# Tuning a minibinder by substitution

The target is a Bacillota carbonic anhydrase or acetyltransferase of the isoleucine patch superfamily.

Target sequence: MIIEIDGYETKIHKETKIVETAVVAAAVEMKRGSSVWFNAVVRGDRDKIVIGEYSNIQDCSVVHTSLGFPTIIGDHVVVGHNVNLHGCIIGNNTLIGIGAILLDGCEIGENCMVAAGTLIPPGKKIPPNSVVMGNPCCIKRQITAEEIEEIKEISIRYYEKITNFY

Starting binder: GELSEEEKEEREEIFEEAWRRGKEKMKEEGFDIDSEYYDPEEVERSEKMHRKILFNHKEYSVEEAVEMFYVRMMTILLV

Predicted starting complex, target first:
């Protein structure tokens, strides 16, 4: 369901998918090939939300913002189930594992893997090419070239899958 | 690939041990990736990727490979 609200710009590319049980509300931009999955909520009523090309917001995930803290999601980003993205910037080709929490002002570089259940505190900066895990979060290692390609393949497969469902 | 047969066997032993220990660790935490609740094609795809990484990156010890397996299976397999 797309909910346009007076005073907010909603901008959804025609080549996107939003399942029936998802909610996309207020200042949200969805770029080509992006998708929002079952029971996810994307609400840009405090600051804007941008979902880059071929990025997906998976089941039961929440994307929100605070004033001064937009949520900007790059291209080929995989946002796993039950993730909370709140006022964060996510670089291209990054995977956010199931149940992760990213708080206001944090920034995740490109080509990162944020492990399942990770908490990224407010204002934390994760450099590109990182595998990060835990609460408190800790950089565990550099991502590999194989893993960078794997994330991109996952992002593409997710869009292909949803277009075949509906 | 300039691996000798002995080096290939060493890498295979590291992979098999890391895969076994990683699965045991997940199972102890309630995640049995060999169970009917996981798609066997996704598990097989993940296994092939882990093997590929360990064969291309000779710097990983068994302990590092176990940790890599755990992080990857908790993160990639479930998305």
């Amino acid at each position: 369901m797309i909910i346009e609200i007076d005073g907010y710009e909603t901008k959804i590319h025609k080549e996107t998918k939003i399942v029936e049980t998802a909610v996309v509300a207020a200042a949200v931009e969805m770029k080509r090939g992006s998708s929002v999955w079952f029971n996810a909520v994307v609400r840009g009523d405090r600051d804007k939300i941008v979902i880059g090309e071929y990025s997906n917001i998976q089941d039961c995930s929440v994307v929100h913002t605070s004033l001064g803290f937009p949520t900007i999601i790059g291209d080929h980003v995989v946002v796993g189930h039950n993730v909370n993205l709140h006022g964060c910037i996510i670089g291209n080709n990054t995977l956010i594992g199931i149940g992760a929490i990213l708080l206001d002002g944090c920034e995740i570089g490109e080509n990162c893997m944020v492990a399942a259940g990770t908490l990224i505190p407010p204002g934390k900066k994760i450099p590109p090419n990182s595998v990060v895990m835990g609460n408190p979060c800790c950089i565990k290692r550099q991502i590999t070239a194989e893993e960078i390609e794997e994330i991109k393949e996952i992002s593409i497969r997710y869009y292909e899958k949803i277009t075949n469902f509906y | 690939g300039e691996l000798s047969e002995e080096e290939k066997e060493e890498r295979e032993e590291i992979f098999e041990e890391a895969w076994r220990r990683g699965k045991e660790k997940m199972k102890e935490e309630g995640f049995d990736i060999d169970s009917e609740y996981y798609d066997p094609e996704e598990v097989e795809r993940s296994e092939k990727m882990h093997r590929k990484i360990l064969f291309n990156h000779k710097e990983y010890s068994v302990e590092e490979a176990v940790e890599m397996f755990y992080v990857r299976m908790m993160t990639i397999l479930l998305v």

All structures and binding outcomes here are computed predictions, not measurements.

## Met49→Arg/Asn56→Leu/Val79→Ile

Binder Met49 rests against target Glu146 and Glu150, Asn56 hydrogen-bonds to target Glu146, and Val79's backbone bonds to target Tyr158. How do these substitutions affect affinity?

Predicted affinity decreases, so the starting design remains the incumbent, the best so far. Arg49 pairs with target Glu153 and Ile79 adds packing, but Leu56 loses the hydrogen bond, and binder Ile76 and Leu78 shed hydrophobic contacts. Those losses may outweigh the gains.

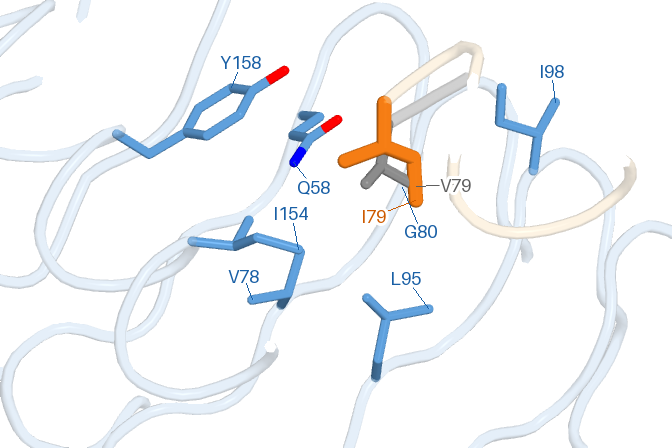
Val79→Ile, old side chain gray and new orange, with target Leu95, Ile98 and Tyr158 in blue. Dashes in these pictures mark polar contacts in a single prediction; the text follows the consensus of the predictions, so the two can differ.

## Met68→Asp/Leu78→Ser/Val79→Pro

Binder Met68, Leu78 and Val79 meet target Arg141, Ile98 and Tyr158, respectively. Would these replacements tighten the binder's grip or loosen it?

They would loosen it greatly, the prediction says, leaving no reliable placement on the target. Trading greasy side chains for small polar ones probably sacrifices packing.

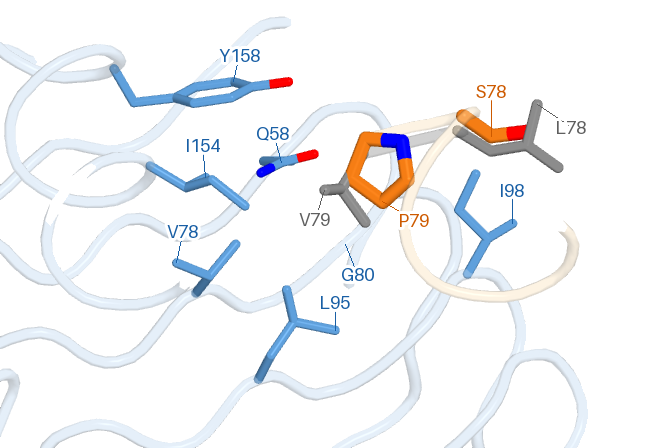
Leu78→Ser/Val79→Pro near target Leu95, Ile98 and Tyr158.

## Glu42→Arg/Arg72→Tyr/Met74→Trp

Binder Arg72 forms salt bridges with target Glu147 and Glu150, Met74 grazes target Ala116, and Glu42 has no regular partner. Is this swap an upgrade?

No, a large predicted downgrade, with the complex left uncertain. Neutral tyrosine cannot keep the salt bridges, one plausible cause.

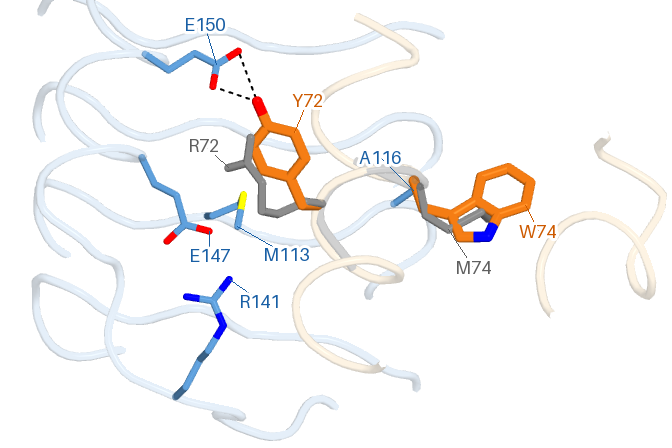
Arg72→Tyr/Met74→Trp near target Ala116, Glu147 and Glu150.

## Arg45→Gln/Lys52→Tyr/Thr75→Phe

Binder Arg45 sits near target Arg157, and Lys52 against target Glu146. Binder Thr75 touches target Met113 and Ala115 and hydrogen-bonds to the target backbone at Ala116. Would binding stay the same?

No, it is predicted to fall sharply, and no clear binding mode emerges. Phenylalanine lacks threonine's hydroxyl and may be too bulky here.

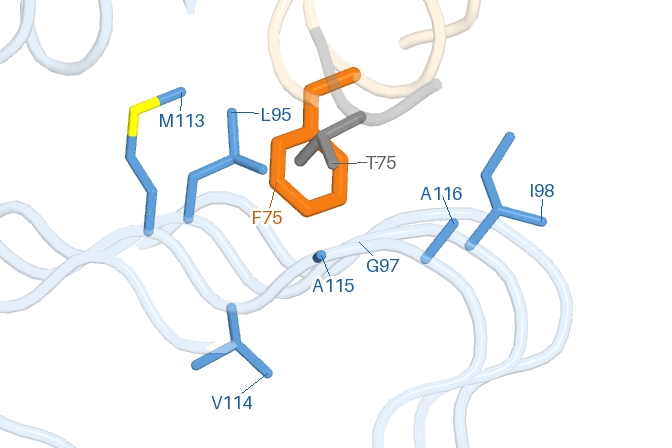
Thr75→Phe near target Met113, Ala115 and Ala116.

## Arg45→Glu/Met49→Ile/His57→Asn

Binder Arg45 faces the like charge of target Arg157, Met49 touches target Glu146 and Glu150, and His57 leans on target Thr144 while hydrogen-bonding to target Glu146. Could these substitutions boost binding?

No, expected binding drops steeply. Reversing the charge looks helpful, but without a trustworthy complex the cause stays unknown.

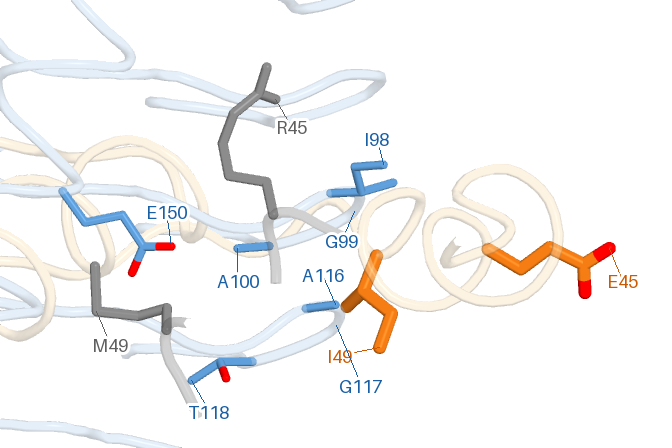
Arg45→Glu/Met49→Ile laid onto the incumbent's pose, with target Ile98, Ala116 and Glu150.

## Lys52→Glu/Ile53→Leu/Asn56→Arg

All three original residues, on the binder's second helix, contact target Glu146, and Ile53 also reaches target Glu147. What happens to affinity?

Computed affinity decreases greatly, and the binder finds no convincing position. Glu52 may be repelled by this acidic patch.

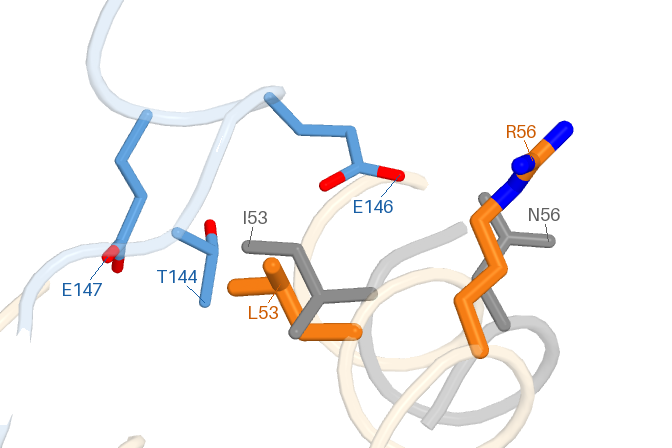
Ile53→Leu/Asn56→Arg near target Thr144, Glu146 and Glu147.

## Val71→Ile

Val71, on the binder's third helix, only brushes target Ala115, Val131 and Met133. Would isoleucine bind better or worse?

Better, by prediction, and this becomes the incumbent. Ile71 settles against target strand residues Val131, Met133 and Lys140. This lone substitution earns the credit, probably because its extra carbon fills a gap.

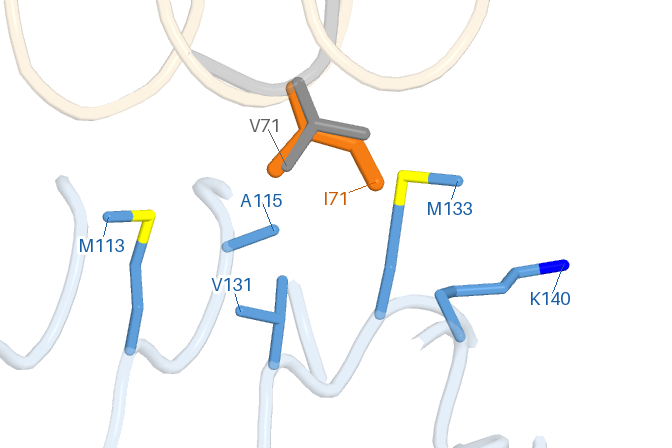
Val71→Ile near target Val131, Met133 and Lys140.

## Lys52→Gln/Leu78→Pro/Val79→Ile

In the incumbent, Lys52 touches target Glu146, Leu78 target Ile98, and Val79 target Leu95 and Ile154. Would this combination be an upgrade?

No, a major predicted downgrade. Pro78 and Ile79 both reach target Ile98, but Gln52 nearly loses its partner and binder Tyr70 leaves target Met133. Proline may also distort the helix end.

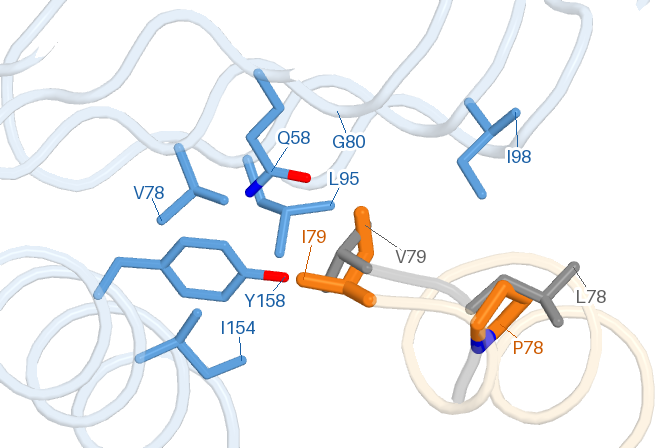
Leu78→Pro/Val79→Ile near target Ile98 and Tyr158.

## Ile53→Pro/Glu67→Asp/Ile71→Leu

Binder Ile53 lies against target Glu146 and Glu147, Glu67 salt-bridges target Lys140, and Ile71 covers target Val131 and Met133. Would binding hold steady?

No, modelled binding falls heavily, with no dependable complex. Proline likely disrupts the second helix, so the two conservative substitutions cannot be judged.

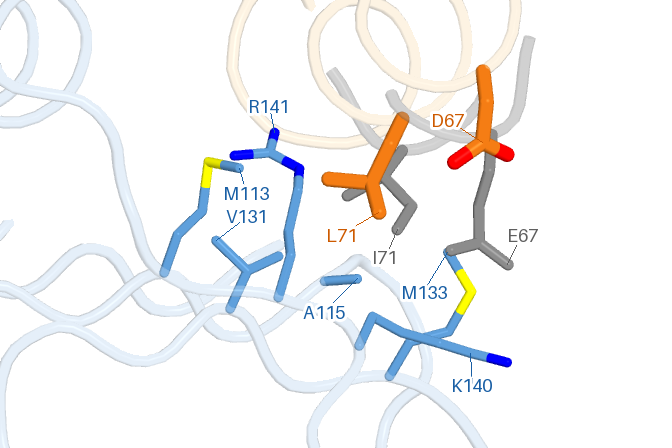
Glu67→Asp/Ile71→Leu near target Val131, Met133 and Lys140.

## Thr75→Ile/Ile76→Trp/Leu78→Thr

Binder Thr75 bonds to target Ala116, Ile76 nestles among target Leu95, Met113 and Ile154, and Leu78 touches target Ile98. Could this reshaping strengthen binding?

No, it is expected to weaken it greatly. Trp76 hydrogen-bonds to target Glu150, but Ile75 loses the backbone bond, Glu67 its salt bridge and Ile71 much of its packing. The added bulk may displace the helix.

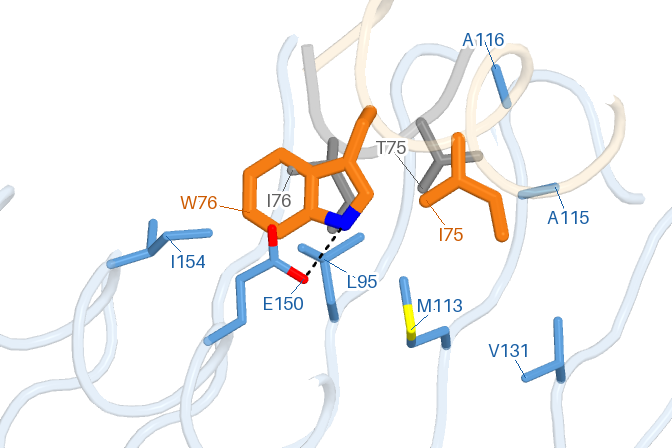
Thr75→Ile/Ile76→Trp near target Met113, Glu150 and Ile154.

## Glu29→Gln/His57→Asn/Ile71→Glu

Binder Glu29 has no lasting contact, His57 meets target Thr144 and Glu146, and Ile71 covers target Val131, Met133 and Lys140. How does affinity respond?

Predicted affinity decreases. Glu71 gains a salt bridge to target Arg141 but leaves target Val131, Asn57 leaves target Thr144, and binder Asn56 and Thr75 lose hydrogen bonds. The new contacts apparently cannot repay these losses.

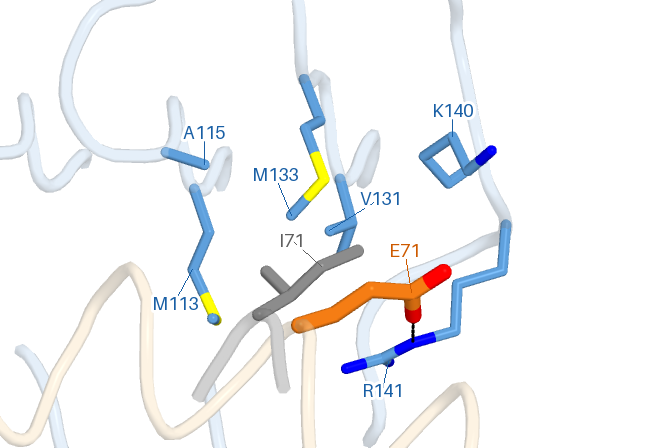
Ile71→Glu near target Met133, Lys140 and Arg141.

## Ile71→Arg/Arg72→Val/Leu78→Ala

Binder Ile71 rests on the target's strands, Arg72 pairs with target Glu147 and Glu150, and Leu78 touches target Ile98. Would the variant bind better or worse?

Far worse in the prediction, with its placement unresolved. Removing salt bridges and hydrophobic packing together is a likely explanation.

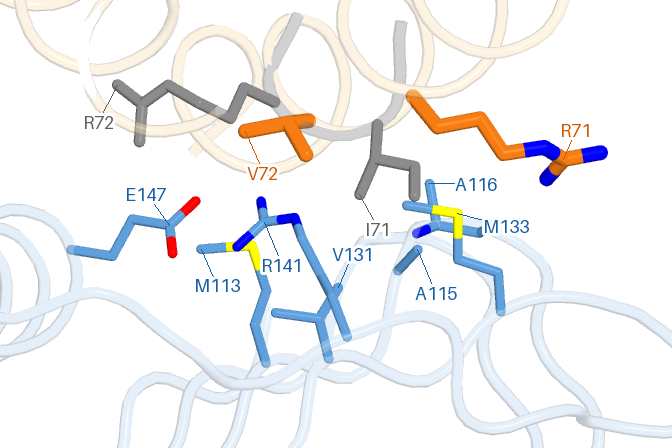
Ile71→Arg/Arg72→Val near target Val131, Met133 and Glu147.

## Ile53→Leu/Arg72→Met/Thr75→Ser

Binder Ile53 and Arg72 engage target Glu146, Glu147 and Glu150 between them, while Thr75 meets target Met113, Ala115 and Ala116. Are these swaps an upgrade?

No, a steep computed downgrade, lacking a credible binding mode. Serine keeps a hydroxyl, but its missing methyl or the loss of arginine's charge could matter.

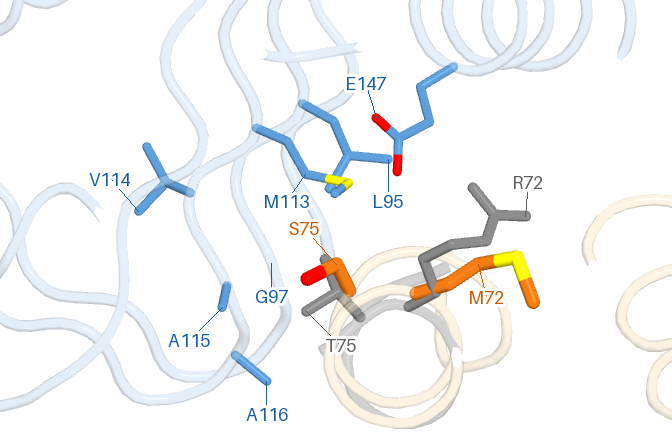
Arg72→Met/Thr75→Ser near target Met113, Ala116 and Glu147.

## Met68→Asp/Ile76→Met/Val79→His

Binder Met68 lies along target Arg141, while Ile76 and Val79 share target Leu95 and Ile154. Would binding be unchanged?

No, it is predicted to decrease greatly, and the new contacts are uncertain. Aspartate and histidine may be too polar to preserve the packing.

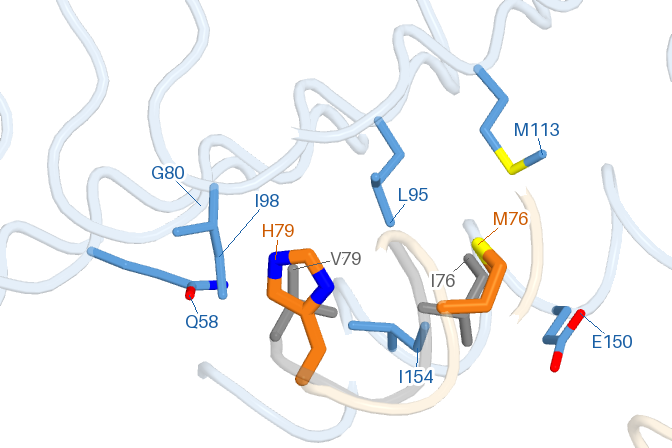
Ile76→Met/Val79→His near target Leu95, Met113 and Ile154.

## Glu67→Ser/Arg72→Glu/Leu78→Ile

Binder Glu67 pairs with target Lys140, Arg72 with target Glu147 and Glu150, and Leu78 touches target Ile98. Could these substitutions boost binding?

No, expected binding is far weaker, with no settled complex. Ser67 cannot form a salt bridge, and Glu72 probably repels the target's glutamates.

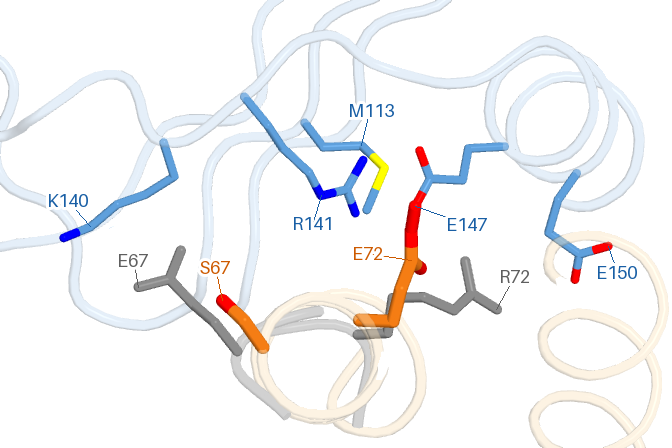
Glu67→Ser/Arg72→Glu near target Lys140, Glu147 and Glu150.

## Glu29→Gln/Ser46→Leu/Met49→Asn

Binder Glu29 and Ser46 make no consistent contact, while Met49 rests on target Glu146 and Glu150. What is the effect on affinity?

Predicted affinity increases, and all three substitutions join the incumbent. Asn49 hydrogen-bonds to target Glu150, which Leu46 grazes. Binder Val79 regains its bond to target Tyr158, while packing elsewhere is both gained and lost. An amide may suit the acidic surface better than methionine, though its contribution is not isolated.

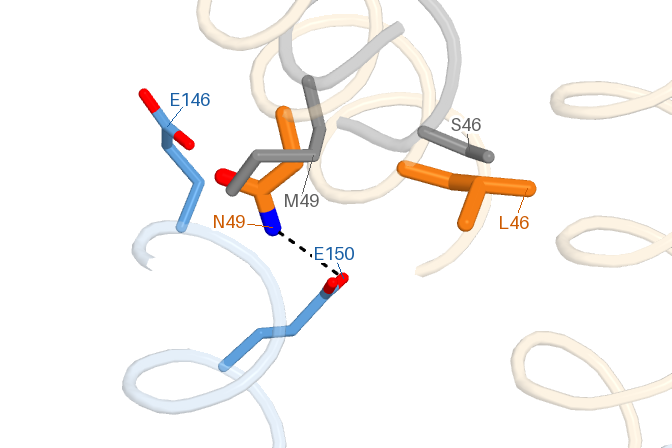
Ser46→Leu/Met49→Asn near target Glu146 and Glu150.

## His57→Lys/Thr75→Val/Ile76→Val

Binder His57 holds target Thr144 and Glu146, Thr75 bonds to target Ala116, and Ile76 touches target Met113. Would these replacements bind better or worse?

Much worse, as modelled. Lys57 disengages, Val76 shifts to target Glu150, and Val75 keeps its packing but lacks a hydroxyl. The lost hydrogen bonds probably contribute.

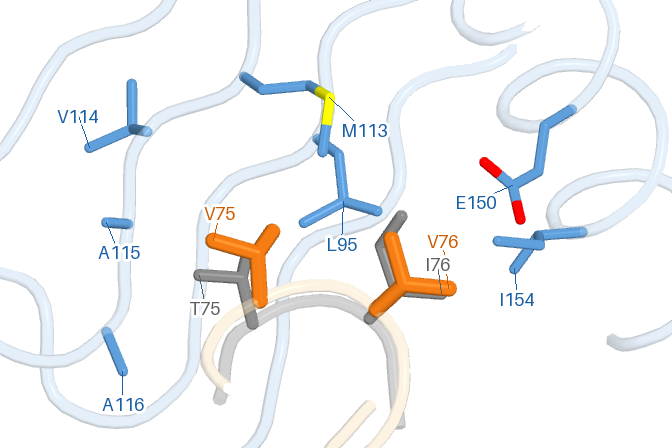
Thr75→Val/Ile76→Val near target Met113, Ala116 and Glu150.

## Lys25→Leu/His50→Asn/Val62→Asp

These binder residues, one on each helix, have no stable contact with the target. Would replacing them be an upgrade?

Yes, a predicted upgrade, and all three are kept. None engages the target, although binder Ile76 gains contact with target Glu150 and Leu78 loses a backbone bond to target His81. The contacts do not explain the gain.

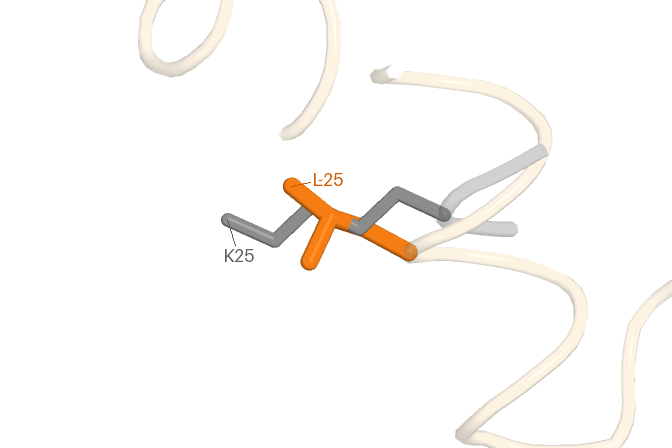
Lys25→Leu, with no target residue close enough to draw.

## What the predictions favor

The last incumbent is the best design, predicted to bind far better than the start, with a confidently modelled interface. It carries Lys25→Leu/Glu29→Gln/Ser46→Leu/Met49→Asn/His50→Asn/Val62→Asp/Val71→Ile.

Final binder: GELSEEEKEEREEIFEEAWRRGKELMKEQGFDIDSEYYDPEEVERLEKNNRKILFNHKEYSDEEAVEMFYIRMMTILLV

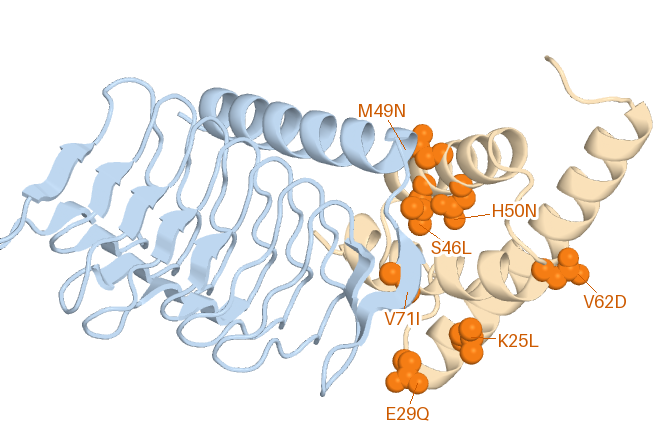
The final complex, target pale blue and binder pale orange, with substituted side chains as orange spheres.

Against the target's acidic Glu146, Glu147 and Glu150, the predictions favor the binder's positive Arg72 and hydrogen-bond donors Asn49, Asn56 and His57, supported by packing from Lys52 and Ile53. On the target's strands, they favor an acidic Glu67 opposite target Lys140, with hydrophobic Met68 and Ile71, the latter the only gain shown in isolation. Along the target's loops, they favor binder Thr75, which both packs and hydrogen-bonds, amid nonpolar Met74, Ile76, Leu78 and Val79.

Because the losing substitutions come in groups, the cautions are inferences: avoid prolines in the interface helices, extra bulk at binder positions 75 and 76, polar replacements for the third helix's hydrophobic contacts, and removal of Arg72's charge or Thr75's hydroxyl.